Substitutions in a nanobody directed at a DUF6471 protein

The target was a bacterial DUF6471 domain-containing protein.

Target sequence: MNMKAREQIKSLLAAKNIKMKELCLLLSEKMGKNYSSNNLSNKLIRGSITYNEVLLIADILGYKITFIDTEDFKKRGGGEKPPRHS

Starting nanobody, numbered sequentially along its chain: EVQLLESGGGEVQPGGSLRLSCAASGFTISSYRMSWYRQAPGKQREWVSHINESGEIGYAESVKGRFTISRDNAKNTLYLQMSSLRAEDTAVYYCARRRKEGGRYNTVWGQGTLVTVKP

A model of the two together, with the target as the first chain:
């Protein structure tokens, strides 16, 4: 649900000890246009952040986004499969 | 030790020009993404321009056509040529080195050089 994007991104920033302002500097450079911390915060609050923006944020913070098929997850007993990124 | 030392800031009239330099030591600038940022009093730091390892260049919309980034690999120095300066260009200008290591960005900042465009 879109309601969790804000909480997830804040959690990832905290886990990496990266401030919203530093994230926005890196995001601005990668997007080729300035992206204020207020603009990003507002997108998160309003739920208007795009999937492509989330992909760039994940790359900046050192994460890969992966989809796990719910049927595949159940059959494997909840995650015995190694991460696909090696 | 990795260091970035900016110079070339000063006071200038509107419409004037300045050339900023960023002397790098402890690494080879052509191996990294090198960037200029600026921070006006009371405002957030903002991206101005970059040049990557392949020589690809980007500019913020507010400076396109007025600012030119370049590097001199023999002198290990990054430049920002600023022309048609405006009051809103008044800021401390920072050089930055970007490197992605093990899926994380490492950034080295210079100390900054002040550019003042007087009314």
């Amino acid at each position: 649900m879109n309601m969790k994007a804000r909480e997830q991104i804040k959690s990832l920033l905290a886990a990496k000890n990266i401030k919203m302002k530093e994230l926005c500097l890196l995001l601005s450079e990668k997007m080729g246009k300035n992206y204020s911390s207020n603009n990003l915060s507002n997108k998160l609050i309003r739920g208007s952040i795009t999937y492509n923006e989330v992909l760039l944020i994940a790359d900046i913070l050192g994460y890969k986004i992966t989809f796990i098929d719910t049927e595949d997850f159940k059959k494997r007993g909840g995650g015995e499969k190694p991460p696909r990124h090696s | 030790e990795v260091q970035l030392l900016e110079s070339g800031g000063g006071e200038v009239q509107p419409g004037g020009s300045l050339r900023l330099s960023c002397a790098a030591s402890g690494f080879t600038i052509s191996s990294y993404r090198m960037s200029w940022y600026r921070q006006a009093p009371g405002k957030q730091r903002e991206w101005v321009s970059h040049i990557n390892e392949s020589g690809e260049i980007g500019y913020a919309e507010s400076v396109k056509g007025r600012f030119t980034i370049s590097r001199d690999n023999a002198k290990n120095t990054l430049y920002l040529q600023m022309s048609s300066l405006r009051a809103e260009d008044t800021a401390v200008y920072y050089c930055a080195r970007r490197r992605k290591e093990g899926g994380r960005y490492n950034t080295v900042w210079g100390q900054g050089t002040l550019v003042t465009v007087k009314p």

All structures and outcomes here were predicted by computation, and none rests on a binding measurement.

The first design carried S35→E and Y105→H. In the starting nanobody, S35 of CDR1 hydrogen-bonded to target E29, while Y105 of CDR3 lay against target L26 and I60 and hydrogen-bonded to K30. Compared with the start, the pair was predicted to reduce affinity greatly. No reliable binding geometry emerged. A carboxylate beside target E29 would plausibly be repelled, although the loss of the tyrosine may also have mattered. The starting nanobody remained the current lead.

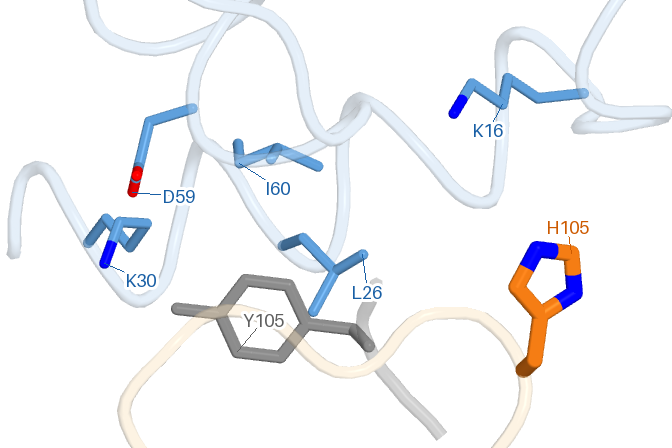
Y105→H, overlaid on the earlier design's pose near target L26, K30 and I60, with the old side chain gray, the new one orange and target residues blue. Only one of the repeated predictions is pictured each time, with dashes for its possible hydrogen bonds; the discussion ignores those that don't recur across predictions.

The next design combined R104→Q and N106→H in CDR3. R104 had rested against the like-charged target K16, and N106 had no stable partner. The resulting nanobody was modelled to bind about as tightly as the current lead and was not retained. Q104 only grazed K16, H106 found no steady contact, and binder H50 gained a hydrogen bond to target E29. Relief from repulsion may have been offset by lost packing.

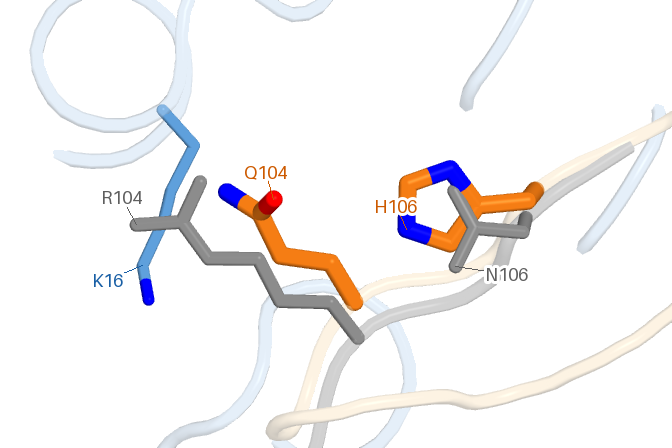
R104→Q and N106→H, shown with target K16.

Y59→L in CDR2 was paired with R98→F in CDR3. Y59 had merely brushed target G32, whereas R98 lay on target L26 and formed a salt bridge with E29. Predicted affinity was similar, and the current lead was unchanged. F98 settled against target L26, E29 and K30. Binder R33 and H50 gained hydrogen bonds to E29, although K100 lost its bond to the backbone of target D59. The new contacts apparently compensated for the missing salt bridge.

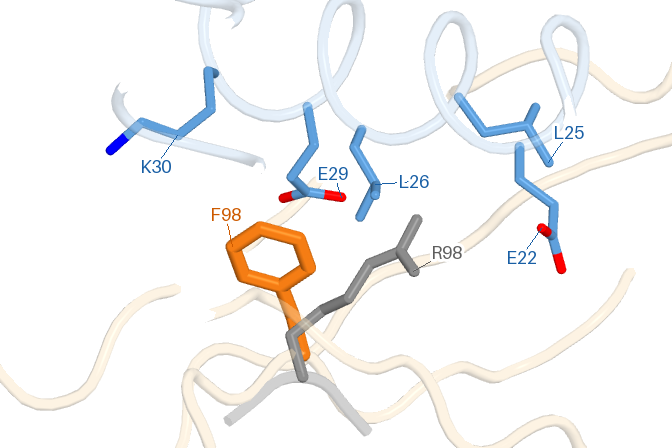
R98→F beside target L26, E29 and K30.

G103→S came with Y105→F. G103 had skimmed target residues D59 to G62, and Y105 had supplied both ring packing and the hydrogen bond to target K30. These substitutions were predicted to reduce affinity. S103 stayed peripheral, and F105 lay among target I18, L26, I60 and L61 without bonding to K30. Binder K100 also lost its salt bridge and hydrogen bond to target D59. Broader nonpolar contact seemingly failed to repay the polar losses.

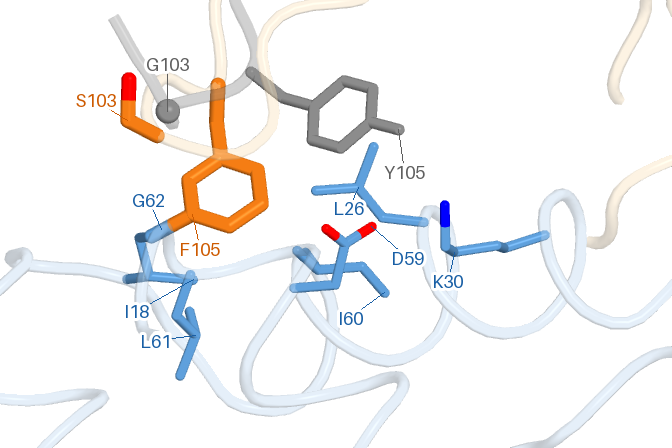
Y105→F and G103→S near target I18, L26, K30, I60 and L61.

R98→D and R104→Q replaced the arginines facing target E29 and K16, respectively. The result was computed to be a far looser binder than the current lead, and it could not be placed on the target with confidence. Because R104→Q had been tolerated earlier, the likelier cause was the aspartate, which would bring negative charge close to E29.

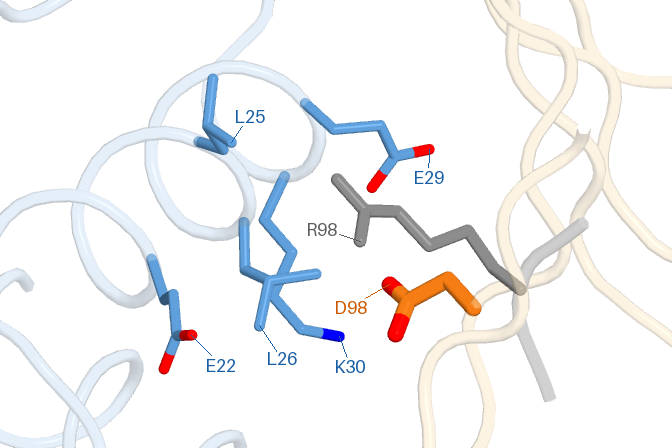
R98→D near target E22, L26, E29 and K30.

Another CDR3 design joined K100→Q with T107→A. K100 had held target D59 through a salt bridge and a hydrogen bond to its backbone, while T107 made no lasting contact. Predicted affinity was lower than for the current lead. Q100 kept the hydrogen bond but could not form the ion pair, A107 remained unengaged, and binder Y37 lost its bond to the backbone of target L25. The lost charge pairing was a reasonable explanation, though it was not isolated.

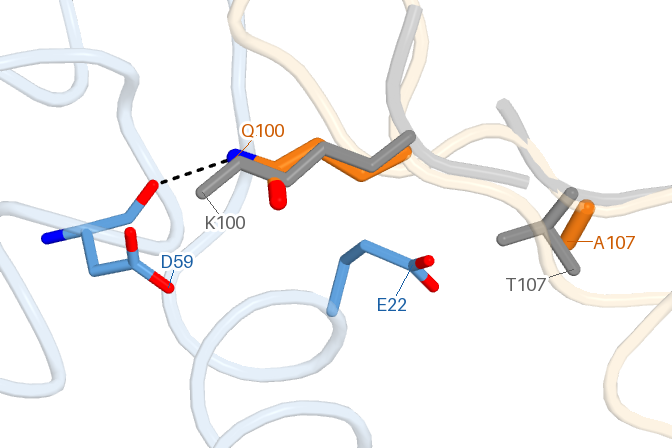
K100→Q and T107→A, shown with target E22 and D59.

R104→F and Y105→D altered the arginine beside target K16 and the tyrosine covering target L26 and I60. The pair was predicted to weaken binding sharply, and no dependable complex was obtained. Exchanging an aromatic ring for a short, strongly hydrated carboxylate probably suited that nonpolar surface poorly, but the phenylalanine's share was unknown.

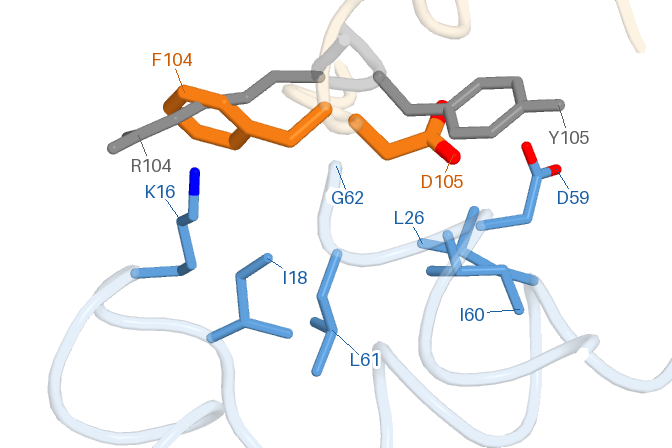
Y105→D and R104→F near target K16, I18, L26 and I60.

R104→Q was then combined with T107→H, changing the neighbor of target K16 and the unengaged threonine. This nanobody was modelled as a looser binder than the current lead. Q104 hydrogen-bonded to the K16 backbone and touched target K16, I18 and L61, while H107 bonded to target E22 and lay on L25 and L26. However, binder R98 lost its salt bridge to target E29, and binder K100 lost its bonds to target D59. Accommodating the histidine may have shifted the loop at the expense of more valuable interactions.

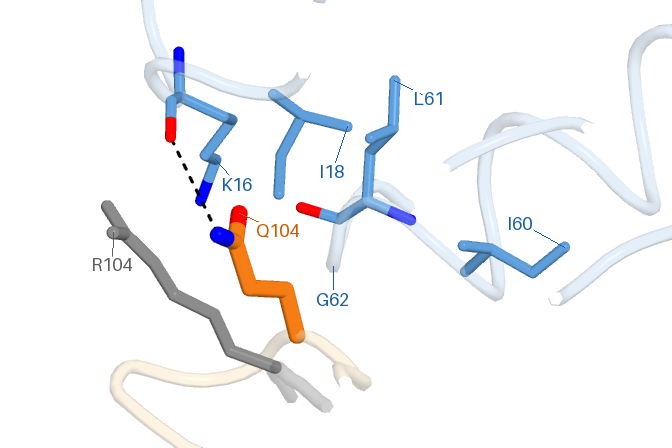
R104→Q near target K16, I18 and L61.

R33→F in CDR1 and R98→H in CDR3 each replaced an arginine that formed a salt bridge with target E29. Computed affinity was far lower, with no trustworthy binding arrangement. Since R98 had been replaced once without penalty, the result suggested that R33 mattered, or that E29 needed some positive partner nearby.

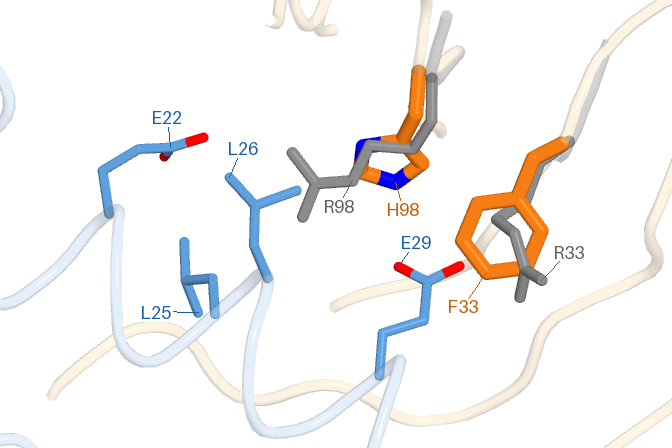
R98→H and R33→F, overlaid on the earlier design's pose near target L25, L26 and E29.

Y59→T and R98→Y revisited the light contact with target G32 and the arginine spanning target L26 and E29. They were predicted to reduce affinity relative to the current lead. T59 still brushed G32, and Y98 lay against L26 and E29 without a salt bridge. Unlike the phenylalanine design, this one gained no hydrogen bonds elsewhere, which may explain the difference between such similar rings.

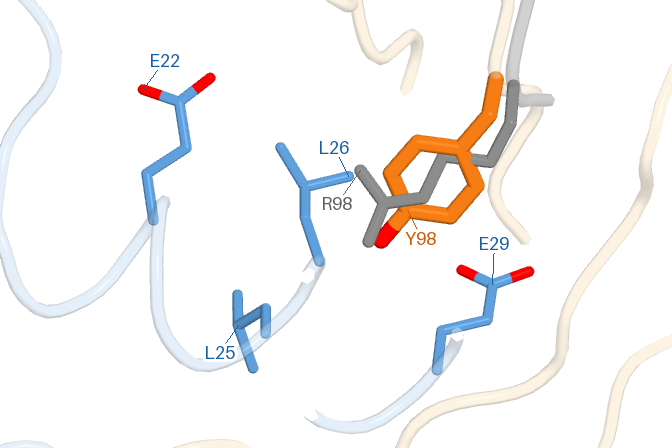
R98→Y beside target L25, L26 and E29.

R104→Q was next paired with T107→L, again replacing the arginine against target K16 and the threonine that lacked a partner. The product was predicted to be a tighter binder and became the current lead. Q104 rested on target K16 and L61, L107 reached target L26, and binder Y105 gained a main-chain hydrogen bond with target I60. Binder H50 bonded to target E29, while S35 and Y37 released it, and K100 lost its bond to the target D59 backbone. As R104→Q had brought no gain with other partners, leucine on the nonpolar helix surface probably made the difference, perhaps helped by the glutamine.

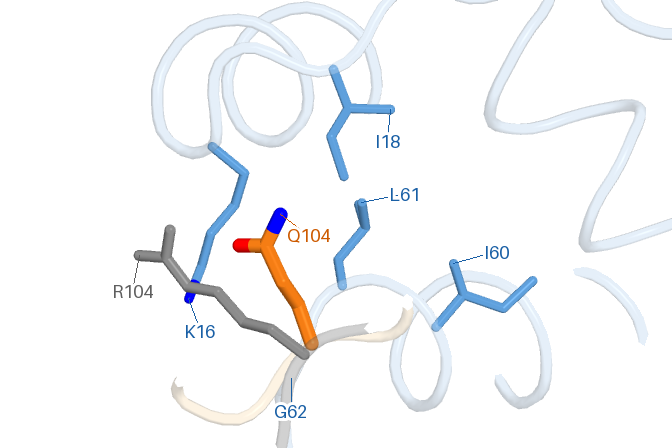
R104→Q, shown with target K16, I60 and L61.

On that background, I29→V in CDR1 and N106→H in CDR3 changed binder residues with no persistent target contact. Predicted affinity was higher, and both were carried forward. V29 made no steady contact, H106 only grazed target E22 and L26, and the hydrogen bond from binder H50 moved to the backbone of target E29. These small changes did not explain the gain.

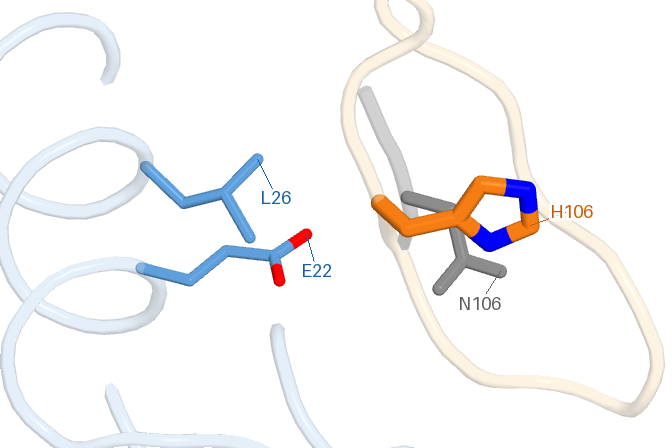
N106→H near target E22 and L26.

R98→L was introduced with R99→S. In the current lead, R98 touched target L26 and paired with E29 but also sat near the positive target K30; R99 had no stable partner. The substitutions were predicted to enhance affinity, and the design became the current lead. L98 lay against E29, S99 remained unengaged, and binder S35, Y37 and H50 regained hydrogen bonds to that glutamate. Less repulsion from K30 and a fuller hydrogen-bond network may have outweighed the lost salt bridge, although neither substitution was tested alone.

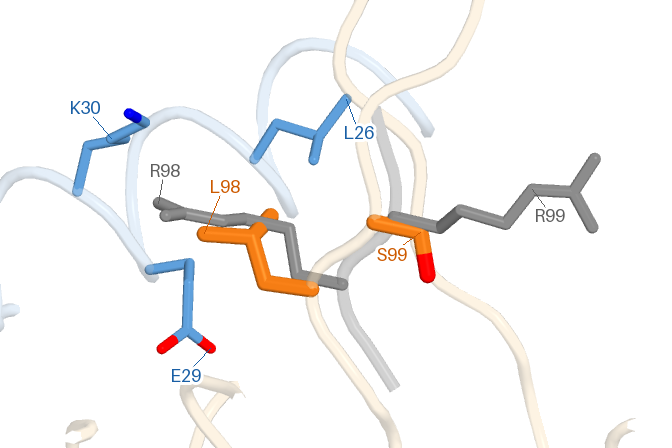
R98→L and R99→S near target L26, E29 and K30.

R33→H and S35→H changed the CDR1 partners of target E29. R33 had provided a salt bridge, packing and a bond to its backbone, and S35 a hydrogen bond. This nanobody was expected to bind far more loosely than the current lead. H33 hydrogen-bonded to E29 and H35 pressed against it, but the salt bridge was gone, as were the bonds from binder Y37 to E29 and from H50 to its backbone. Largely neutral, rigid rings probably matched the glutamate less well in both charge and shape.

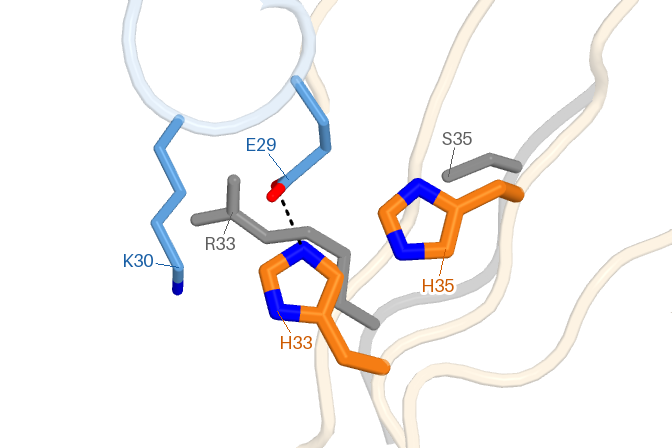
R33→H and S35→H beside target E29 and K30.

Q104→R and L107→S replaced the glutamine on target K16 and L61 and the leucine that by now covered target L25 and L26. Modelled affinity was much lower than for the current lead. R104 returned a positive charge to the vicinity of K16, and S107 made no steady contact. Renewed repulsion together with lost hydrophobic packing was the likely cause.

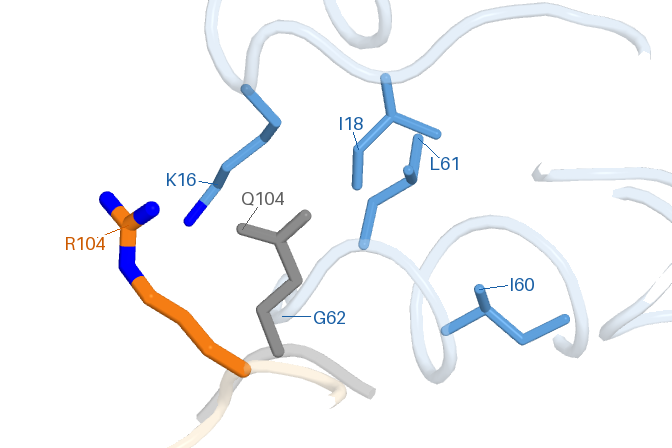
Q104→R near target K16, I18 and L61.

E56→S in CDR2 accompanied Q104→P. E56 had no regular partner, while Q104 lay against target K16 and L61. The pair was predicted to reduce affinity. S56 remained unengaged, and P104 kept the glutamine's contacts and added target I18, but binder H50 lost its bond to the target E29 backbone. Proline may have constrained CDR3 unfavorably, although the contacts gave no clear answer.

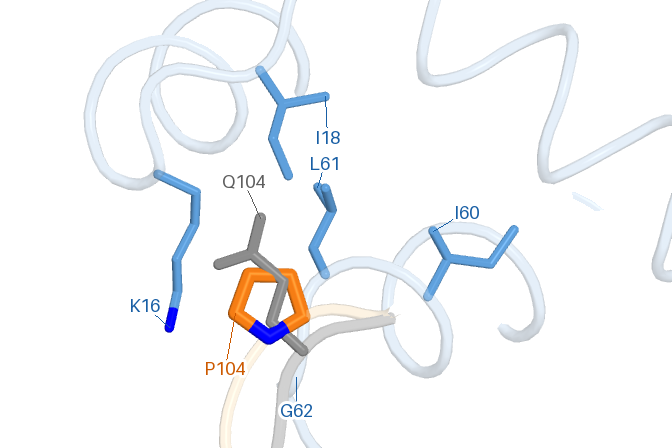
Q104→P near target K16, I18 and L61.

The best design overall carried I29→V, R98→L, R99→S, R104→Q, N106→H and T107→L. It was predicted to bind far more tightly than the starting nanobody, through a confidently modelled interface.

Final sequence: EVQLLESGGGEVQPGGSLRLSCAASGFTVSSYRMSWYRQAPGKQREWVSHINESGEIGYAESVKGRFTISRDNAKNTLYLQMSSLRAEDTAVYYCARLSKEGGQYHLVWGQGTLVTVKP

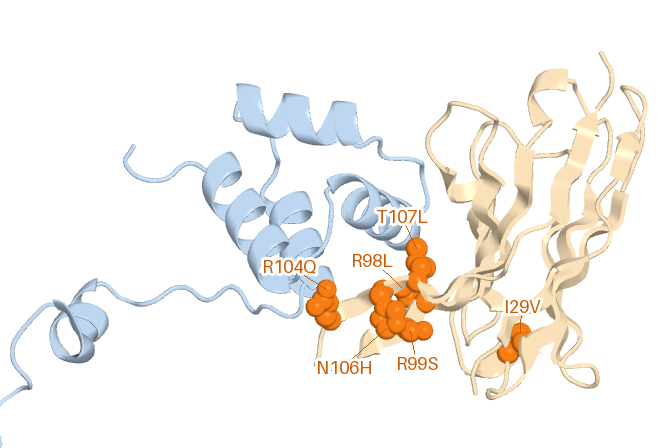
The whole final complex, with the target pale blue, the binder pale orange and side chains that differ from the start as orange spheres.

The predictions favored a binder that surrounded target E29 with a positive R33, hydrogen-bonding S35, Y37 and H50, and a nonpolar leucine at position 98. Beside this polar center, they favored hydrophobic cover for target L25 and L26 from L107, with framework Y37, R45 and W109 also lying on L25. Binder Y105 combined a ring against target I60 with a hydrogen bond to K30, and a neutral glutamine at 104 suited target K16 and L61. Framework Q44, at target K21 and S37, and W47, at target E29 and G32 to N34, extended the interface but were never varied. Because substitutions came in pairs, the cautions remained inferences: the predictions disfavored designs with acidic residues at binder positions 35, 98 or 105, replacement of R33, K100 or Y105, arginine or proline in place of Q104, or a small or polar side chain in place of L107.